# Minibinder mutations against a Bacillota nucleotidase

A tryptophan is the most distinctive residue of this site on the target, a nucleotidase from Bacillota. It sits on a helix near a β-strand and a second helix rich in glutamate.

Target sequence: MRIGVDIDGVISDSYPLWLDELNRHYGKNIPFVDDYNMHLSFDVSPEDMNEFFETNVERLLMRPEAISGAREGIESLRQEGHEIIYVTARTLDQEELTAHWFELKGIYYNQVLFTGFGSKLDAVKQWGIEVFIEDYLENAKLIAEYGVPVFLIDTTYNQEELPPGITRCHSWEDIIAGIRKISPKSS

Starting minibinder, 68 residues: PSENFRNLKEVVEELRKLGVKVRDKGDFYLVSTKLKNGGVLFKILKEGAEEPMKKVYDILKKIKEEEQ

Predicted complex (target, then binder):
């Protein structure tokens, strides 16, 4: 199957590190990520927060660890004959840091689609993505409404009740088990 | 059938002729092209990489040909 995979919050454990950096920058003590759109939690404009990210991009993209089980999970999917297509809101100018991070973590990658502010649903349609792995519920809802199953990694900013077509996963092991249940190999 | 390549330098040379962006990272080449939807596809060219250099070339060639 063609499997779409987000990077930040799915492969890279970015959001806890970004929260710590933002707390230091804005002089706050927010204990956990309560909104995917973190500028809302810090009560600043998107432009102000984007400037901080742009100024510190190397540190913010290179320092996160891989999500537990992500490397092994990706390897299992690849060895089972799936095509891995990473789909990220990262921008084009971040491509070299992104490639370097994958190399440092030893995580297989082949194709990365940098959407920036573009729609992940448009990438799903254009590339014929059949399953998606996501941490952001708004993206998951749009993709599931289109008819593509979504495996949602459980985290602090996606605790709402899930509509049909979205499966909550507490680990990469849950993701792999879920994908195996819908794989043509099981048929 | 597409080009038969003896080495990475031949692939890089042909990709540059197609207008593919090629960056030398020392241990590998990072190759990329813009897509119609405003996104970017990139791939790795490296000796011993699991994706054969010919397959990488064929994919990027098809994208560039569809641009024209």
């Amino acid at each position: 199957m063609r499997i779409g995979v987000d990077i930040d919050g799915v492969i890279s454990d970015s959001y806890p590190l970004w929260l710590d950096e933002l707390n230091r920058h804005y002089g706050k003590n927010i204990p956990f990520v309560d909104d995917y759109n973190m500028h809302l939690s810090f009560d600043v404009s998107p432009e102000d927060m984007n400037e901080f990210f742009e100024t510190n991009v190397e540190r913010l993209l290179m320092r996160p660890e891989a999500i537990s089980g992500a490397r092994e999970g990706i390897e299992s999917l690849r060895q089972e004959g799936h095509e891995i297509i990473y789909v990220t809101a990262r921008t084009l100018d971040q491509e070299e840091l992104t490639a370097h991070w994958f190399e440092l973590k030893g995580i297989y990658y082949n194709q990365v689609l940098f959407t920036g502010f573009g729609s992940k649903l448009d990438a799903v349609k254009q590339w014929g993505i059949e399953v998606f792995i996501e941490d952001y519920l708004e993206n998951a809802k749009l993709i599931a409404e289109y008819g593509v199953p979504v495996f949602l990694i459980d985290t602090t900013y996606n605790q709402e009740e899930l509509p049909p077509g979205i499966t909550r996963c507490h680990s990469w092991e849950d993701i792999i088990a879920g994908i195996r249940k819908i794989s043509p190999k099981s048929s | 059938p597409s080009e038969n390549f003896r080495n990475l330098k031949e692939v890089v040379e042909e990709l540059r002729k197609l207008g593919v962006k090629v960056r030398d990272k020392g241990d590998f080449y990072l190759v990329s092209t813009k897509l119609k939807n405003g996104g970017v596809l990139f791939k790795i060219l490296k000796e011993g990489a699991e994706e054969p250099m010919k397959k990488v070339y064929d994919i990027l060639k098809k994208i560039k040909e569809e641009e024209q």

All structures and effects here come from computation, and none has been measured. Mutations are always in the binder, and each mutant is made from and compared with the working design, the best one so far.

Mutant 1. In the event of Ser32Ala + Lys34Glu + Leu41Phe + Glu50Tyr, predicted affinity for the target rises sharply. The starting design has no reliable docking position, whereas here the backbone of Phe41, on the binder's third strand, hydrogen-bonds to that of target Val112. Its ring lies among target Glu95, Thr98, Ala99, Tyr109, Val112 and Phe114. On the second strand, Glu34 rests against target Leu92 and Ala32 grazes the surface, while Tyr50, on the second helix, makes no lasting contact. Credit cannot be divided among the four, and this mutant becomes the working design.

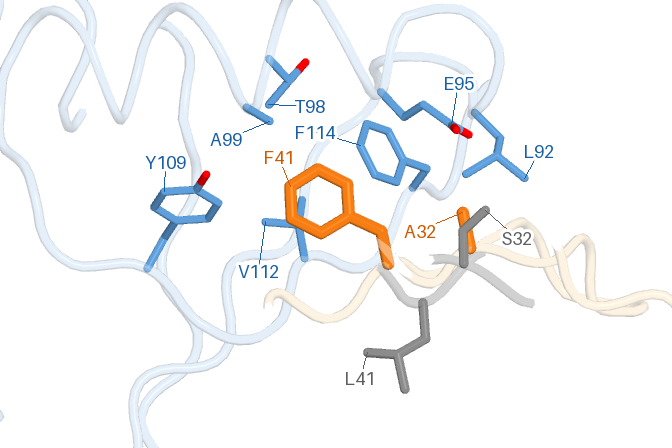
Leu41Phe and Ser32Ala near target Glu95, Val112 and Phe114, with old side chains gray, new ones orange and target residues blue. Throughout, dashed lines are the polar contacts of just the one model drawn; the text goes by what most predictions agree on, which may be fewer bonds.

Mutant 2. If Phe28Gly + Gly38Leu + Phe42His is made, the binder is predicted to bind far worse. Phe28 had leaned on target Glu103, and Phe42 on target Gln111 and Trp127. No convincing complex remains, perhaps because one ring is gone and the other is smaller and more polar.

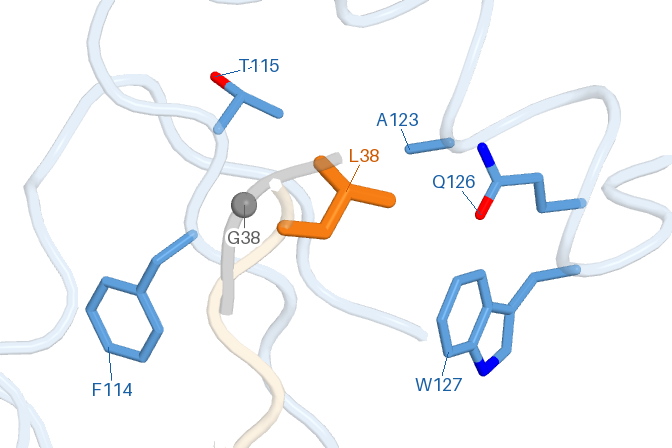
Gly38Leu near target Phe114, Thr115 and Trp127.

Mutant 3. In the Phe28Ile + Leu30Glu + Glu34Arg + Leu35Phe variant, the binder's modelled hold is much weaker. Second-strand positions 28 and 30 let go of target Glu103 and Ala99, and binder Arg23 and Lys25 lose their salt bridges to the same acidic helix. A new bridge from Arg34 to target Asp93 and extra packing around target Trp127 apparently cannot compensate.

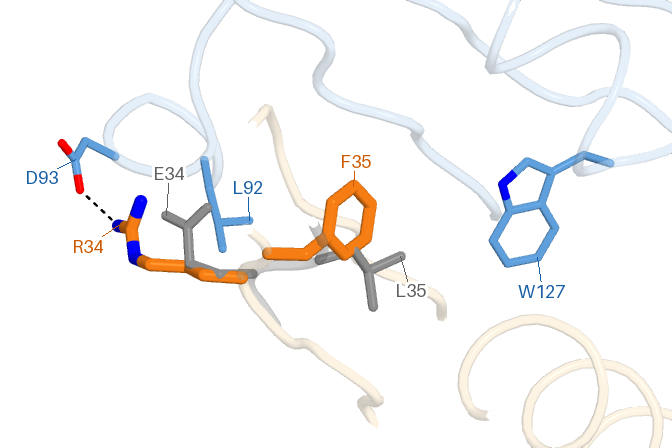
Glu34Arg and Leu35Phe with target Leu92, Asp93 and Trp127.

Mutant 4. With Lys25Arg + Thr33Ile + Phe42Asn, affinity is expected to fall steeply. The binder no longer settles in a definite place. Arginine could in principle keep the salt bridge from loop residue Lys25 to target Glu96, so suspicion falls more on Asn42, a small polar replacement for the ring against target Trp127.

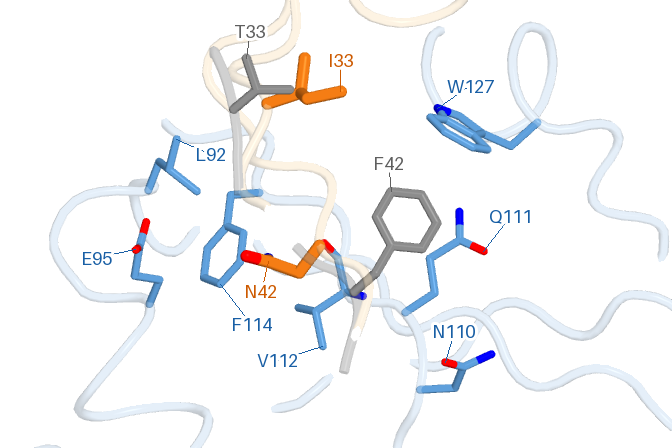
Phe42Asn and Thr33Ile, overlaid on the working design's pose, with target Leu92, Gln111 and Trp127.

Mutant 5. If Arg23Ala + Ala32Tyr + Phe42Tyr + Lys43Arg is made, computed binding is far worse, with no dependable docking. Alanine cannot replace the salt bridges from first-strand Arg23 to target Glu95 and Glu96. The other three mutations all enlarge side chains at the interface, so crowding may also contribute.

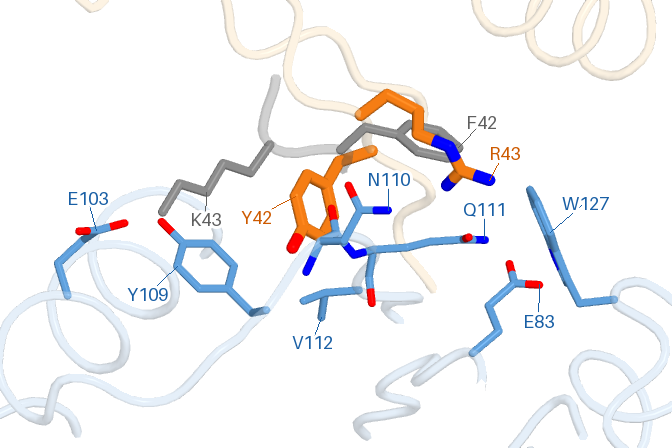
Phe42Tyr and Lys43Arg, overlaid on the working design's pose, with target Glu103, Tyr109 and Trp127.

Mutant 6. In the Ala32Met + Val40Leu + Phe41Tyr + Lys43Glu variant, the predicted hold is much weaker and the binder's placement is uncertain. Lys43 had paired with target Glu103 and lain against target Tyr109, so glutamate probably turns attraction into repulsion. The larger Leu40 may also fit poorly where valine met target Leu113 and Trp127.

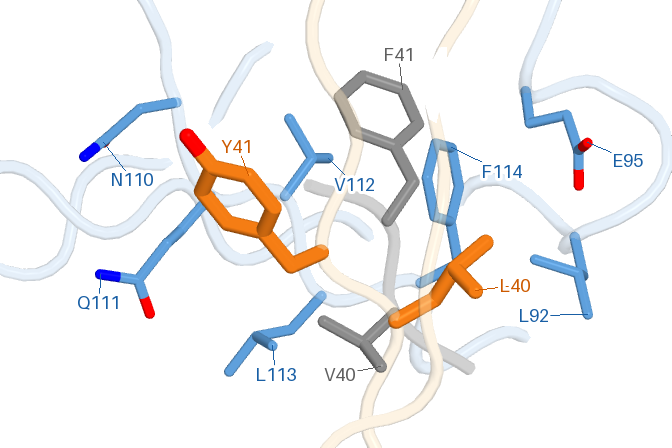
Phe41Tyr and Val40Leu with target Val112, Leu113 and Phe114.

Mutant 7. In the event of Lys25His + Thr33Leu + Gly39Leu, predicted affinity decreases. Leu39 keeps glycine's backbone hydrogen bond to target Phe114 and adds packing against target Leu92, Glu95 and Phe114. However, position 25 trades its salt bridge to target Glu96 for a hydrogen bond, and binder Phe41 loses target Thr98. These losses may outweigh the added packing.

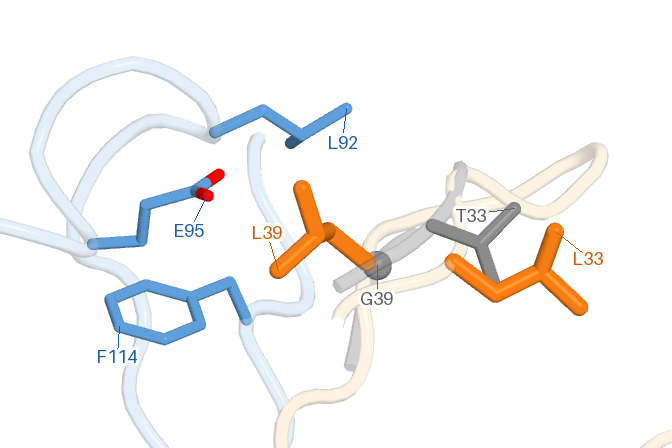
Gly39Leu and Thr33Leu with target Leu92, Glu95 and Phe114.

Mutant 8. If Glu34Ile + Gly39Thr + Ile59Val + Ile63Gln is made, the binder is expected to bind far worse. No clear binding mode emerges. Ile59 and Ile63, on the second helix, had both pressed against target Trp127, and shortening one while making the other polar plausibly weakens the hydrophobic cover over that ring.

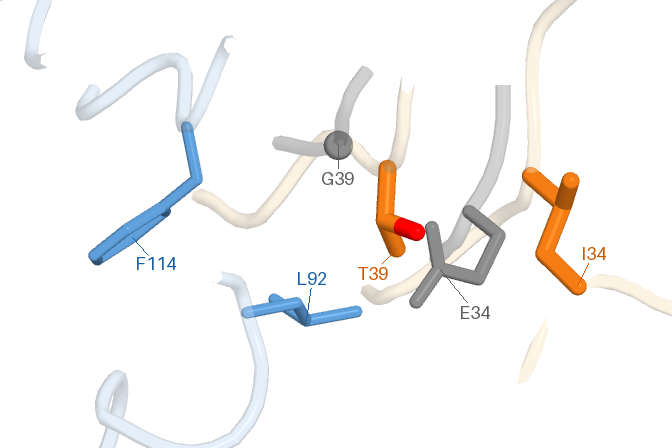
Gly39Thr and Glu34Ile with target Leu92 and Phe114.

Mutant 9. In the Phe41Glu + Phe42Val + Ile59Leu variant, the computed hold is much weaker. Glu41 retains the backbone bond to target Val112 but brings a negative charge close to target Glu95. Val42 no longer reaches target Trp127, although Leu59 still does. Repulsion and lost aromatic packing are both likely costs.

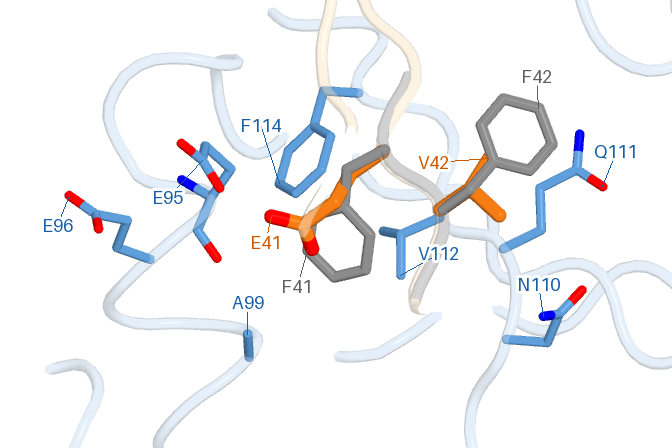
Phe41Glu and Phe42Val with target Glu95, Gln111 and Val112.

Mutant 10. With Arg23Lys + Phe28Leu + Glu34Lys + Ile63Ala, predicted affinity drops sharply, leaving no well-defined complex. Lysine keeps the charge at position 23 but may span target Glu95 and Glu96 less well than arginine's broad tip. The smaller residues at 28 and 63 also offer less surface to target Glu103 and Trp127.

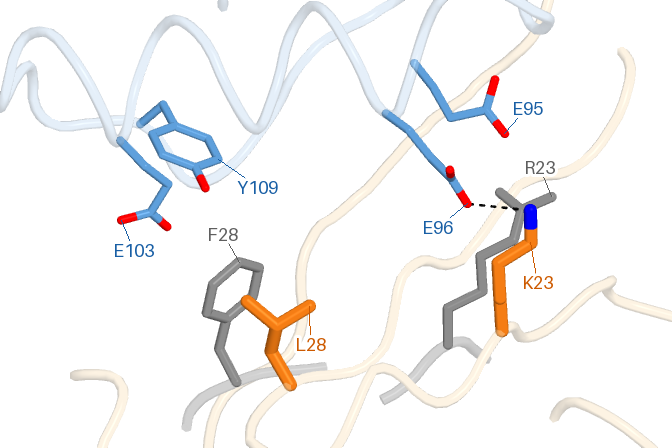
Arg23Lys and Phe28Leu with target Glu95, Glu96 and Glu103.

Mutant 11. If Val40Met + Lys43Tyr + Ile59Ala is made, modelled binding is far worse, and the binder finds no settled position. Tyr43 lacks the charge that paired with target Glu103. The other mutations alter two side chains that touched target Trp127, so either part of the site could account for the loss.

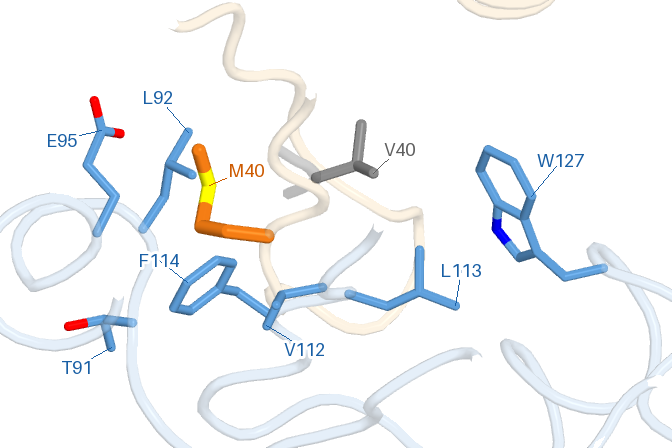
Val40Met, overlaid on the working design's pose, with target Leu113 and Trp127.

Mutant 12. In the Leu30Ile + Glu34Asp + Gly38His variant, the predicted hold is about unchanged. Where glycine only brushed target Phe114, His38 lies against target Leu113, Thr115 and Ala123 and hydrogen-bonds to target Trp127. Meanwhile Ile30 loses target Ala99, and the shorter Asp34 hardly reaches target Leu92. Gains and losses seem to cancel, and the mutations are not carried forward.

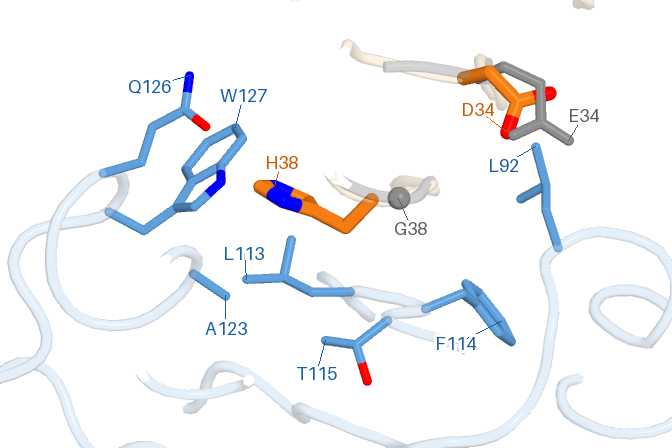
Gly38His and Glu34Asp with target Leu92, Thr115 and Trp127.

Mutant 13. In the event of Ala32Ser + Glu34Arg + Phe41Leu, affinity is predicted to fall a long way. Positions 32 and 41 regain their starting residues, giving up the broad packing of Phe41, and the charge beside target Leu92 turns positive. With no trustworthy complex to inspect, the contacts cannot show which change matters.

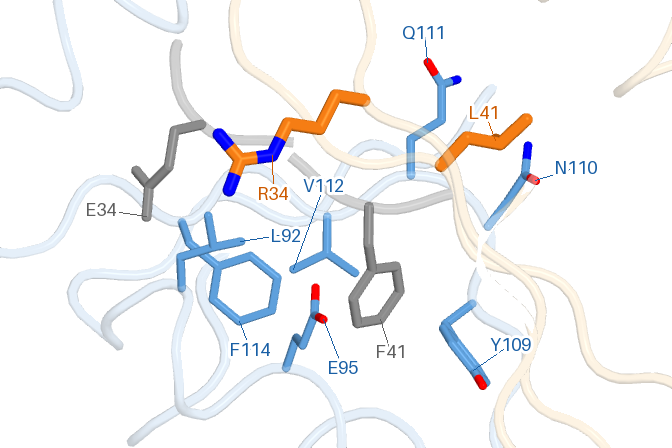
Phe41Leu and Glu34Arg with target Leu92, Val112 and Phe114.

Mutant 14. If Phe28His + Leu30Arg + Phe42Tyr + Lys43Met is made, the binder is expected to bind much worse, and its docking becomes unreliable. Methionine resembles lysine in shape but cannot form the salt bridge to target Glu103. Arg30 also puts a charge where leucine met target Ala99, probably a poor match for a methyl group.

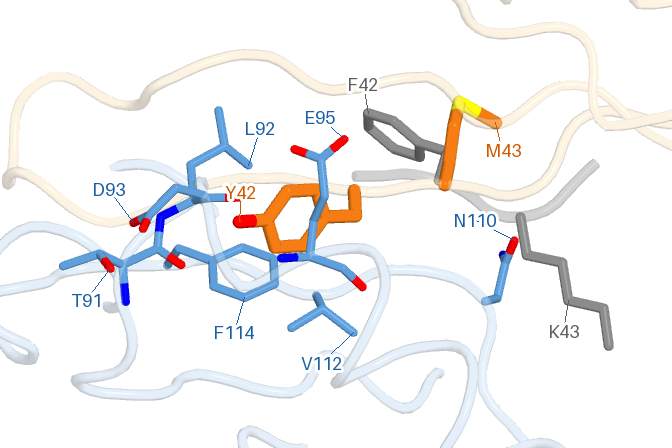
Lys43Met and Phe42Tyr, overlaid on the working design's pose, with target Asn110, Val112 and Phe114.

Mutant 15. In the Asp27Glu + Glu34Arg + Phe41Leu variant, the modelled hold is far weaker, with no clear placement. Loop residue Asp27 had no lasting target contact and its mutation is conservative. The two mutations shared with mutant 13 are therefore the likelier cause.

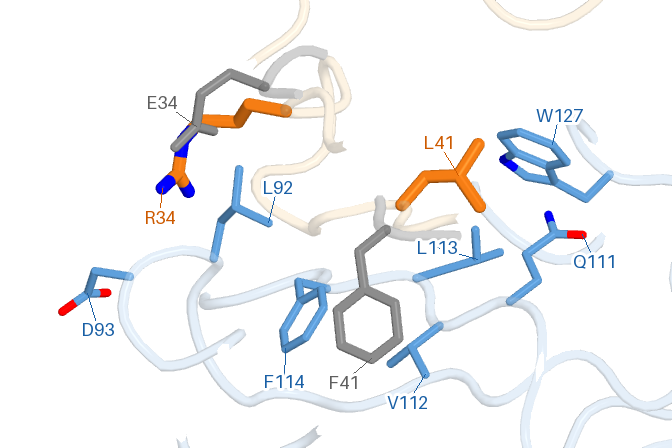
Phe41Leu and Glu34Arg, overlaid on the working design's pose, with target Leu92, Asp93 and Phe114.

Mutant 16. With Ala32Ser + Asn37Tyr + Phe41Leu, predicted affinity increases. The Ser32 hydroxyl hydrogen-bonds to target Glu95, which also gains a salt bridge from binder Lys21. Leu41 covers less than phenylalanine did but keeps the backbone bond to target Val112 and the packing against target Phe114. Loop residue Tyr37 only skims target Thr115, so its role is unclear. Mutant 13 also has Ser32 and Leu41, so the contrast between them lies in Glu34, Tyr37 or both. This mutant becomes the working design.

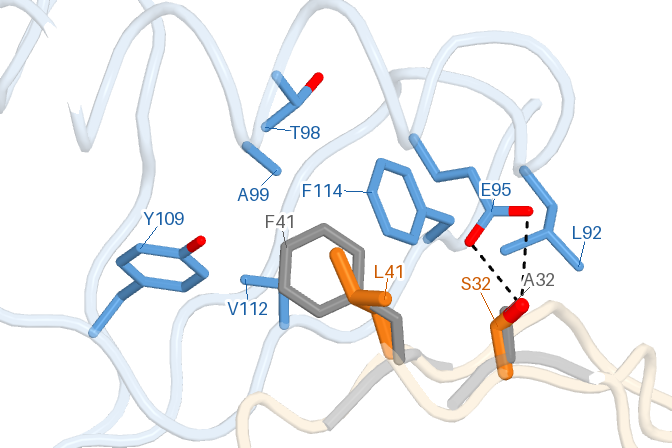
Phe41Leu and Ala32Ser with target Glu95, Val112 and Phe114.

Mutant 17. If Arg23His + Leu41Phe + Phe42Met + Lys43Asn is made, computed binding is far worse. Met42 still meets target Gln111 and Trp127, and the backbone bonds at 41 and 43 survive. However, positions 21, 23 and 43 lose their salt bridges to target Glu95, Glu96 and Glu103, and binder Lys55 approaches the like-charged target Arg2. The wider packing of Phe41 appears to be no substitute for charge pairing.

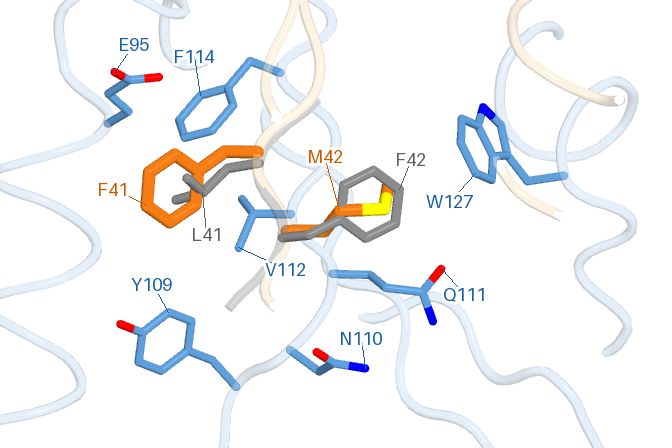
Leu41Phe and Phe42Met with target Glu95, Phe114 and Trp127.

Mutant 18. In the Glu34Tyr + Leu41Tyr + Phe42Tyr variant, the predicted hold is much weaker, and no credible complex forms. Leu41 and Phe42 had rested on target Phe114 and Trp127, where added bulk and hydroxyl groups may be hard to accommodate. Losing Glu34 beside target Leu92 could also matter.

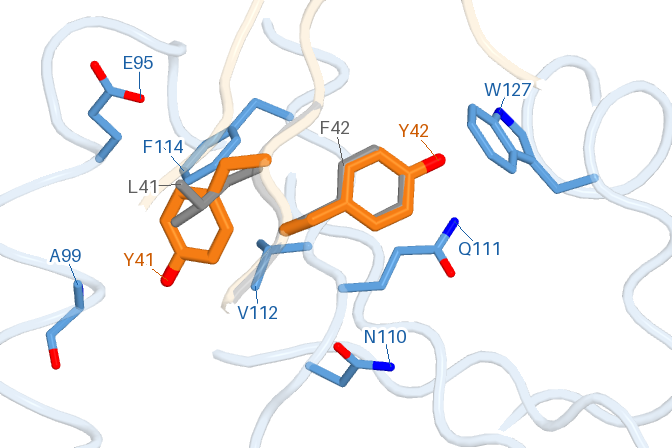
Leu41Tyr and Phe42Tyr with target Gln111, Phe114 and Trp127.

The best design overall is mutant 16, which has a confidently modelled interface and is predicted to bind far better than the start. Its net mutations are Lys34Glu + Asn37Tyr + Glu50Tyr. Of these, only Glu34 makes a firm target contact, so direct contacts do not fully explain the gain.

Final sequence: PSENFRNLKEVVEELRKLGVKVRDKGDFYLVSTELKYGGVLFKILKEGAYEPMKKVYDILKKIKEEEQ

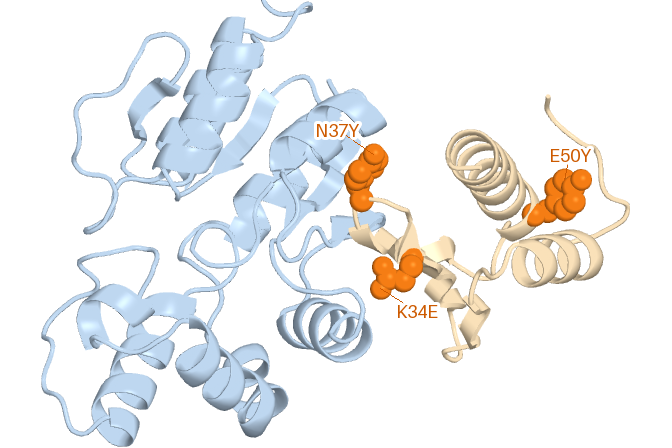
The final complex, with the target pale blue, the binder pale orange and side chains that differ from the start as orange spheres.

The predictions favor a binder strand that pairs with the target's backbone, from Gly39, Leu41 and Lys43 to target Phe114, Val112 and Asn110. Position 41 suits a nonpolar side chain, either leucine or phenylalanine depending on the rest of the design. Target Trp127 calls for hydrophobic cover, supplied by binder Val40, Phe42, Ile59 and Ile63.

Along the acidic helix, the predictions favor positive charges and hydrogen-bond donors: Lys21 and Ser32 for target Glu95, Arg23 for target Glu95 and Glu96, and Lys43 for target Glu103, against which binder Phe28 also rests. Position 34, beside target Leu92, instead fares best in designs where it is acidic.

The changes to avoid are replacing Arg23, Phe28, Phe42 or Lys43, shrinking Ile59 or Ile63, placing glutamate or tyrosine at 41, and making 34 positive. Each appears only alongside other mutations, so these cautions are inferred from combined effects on predicted binding.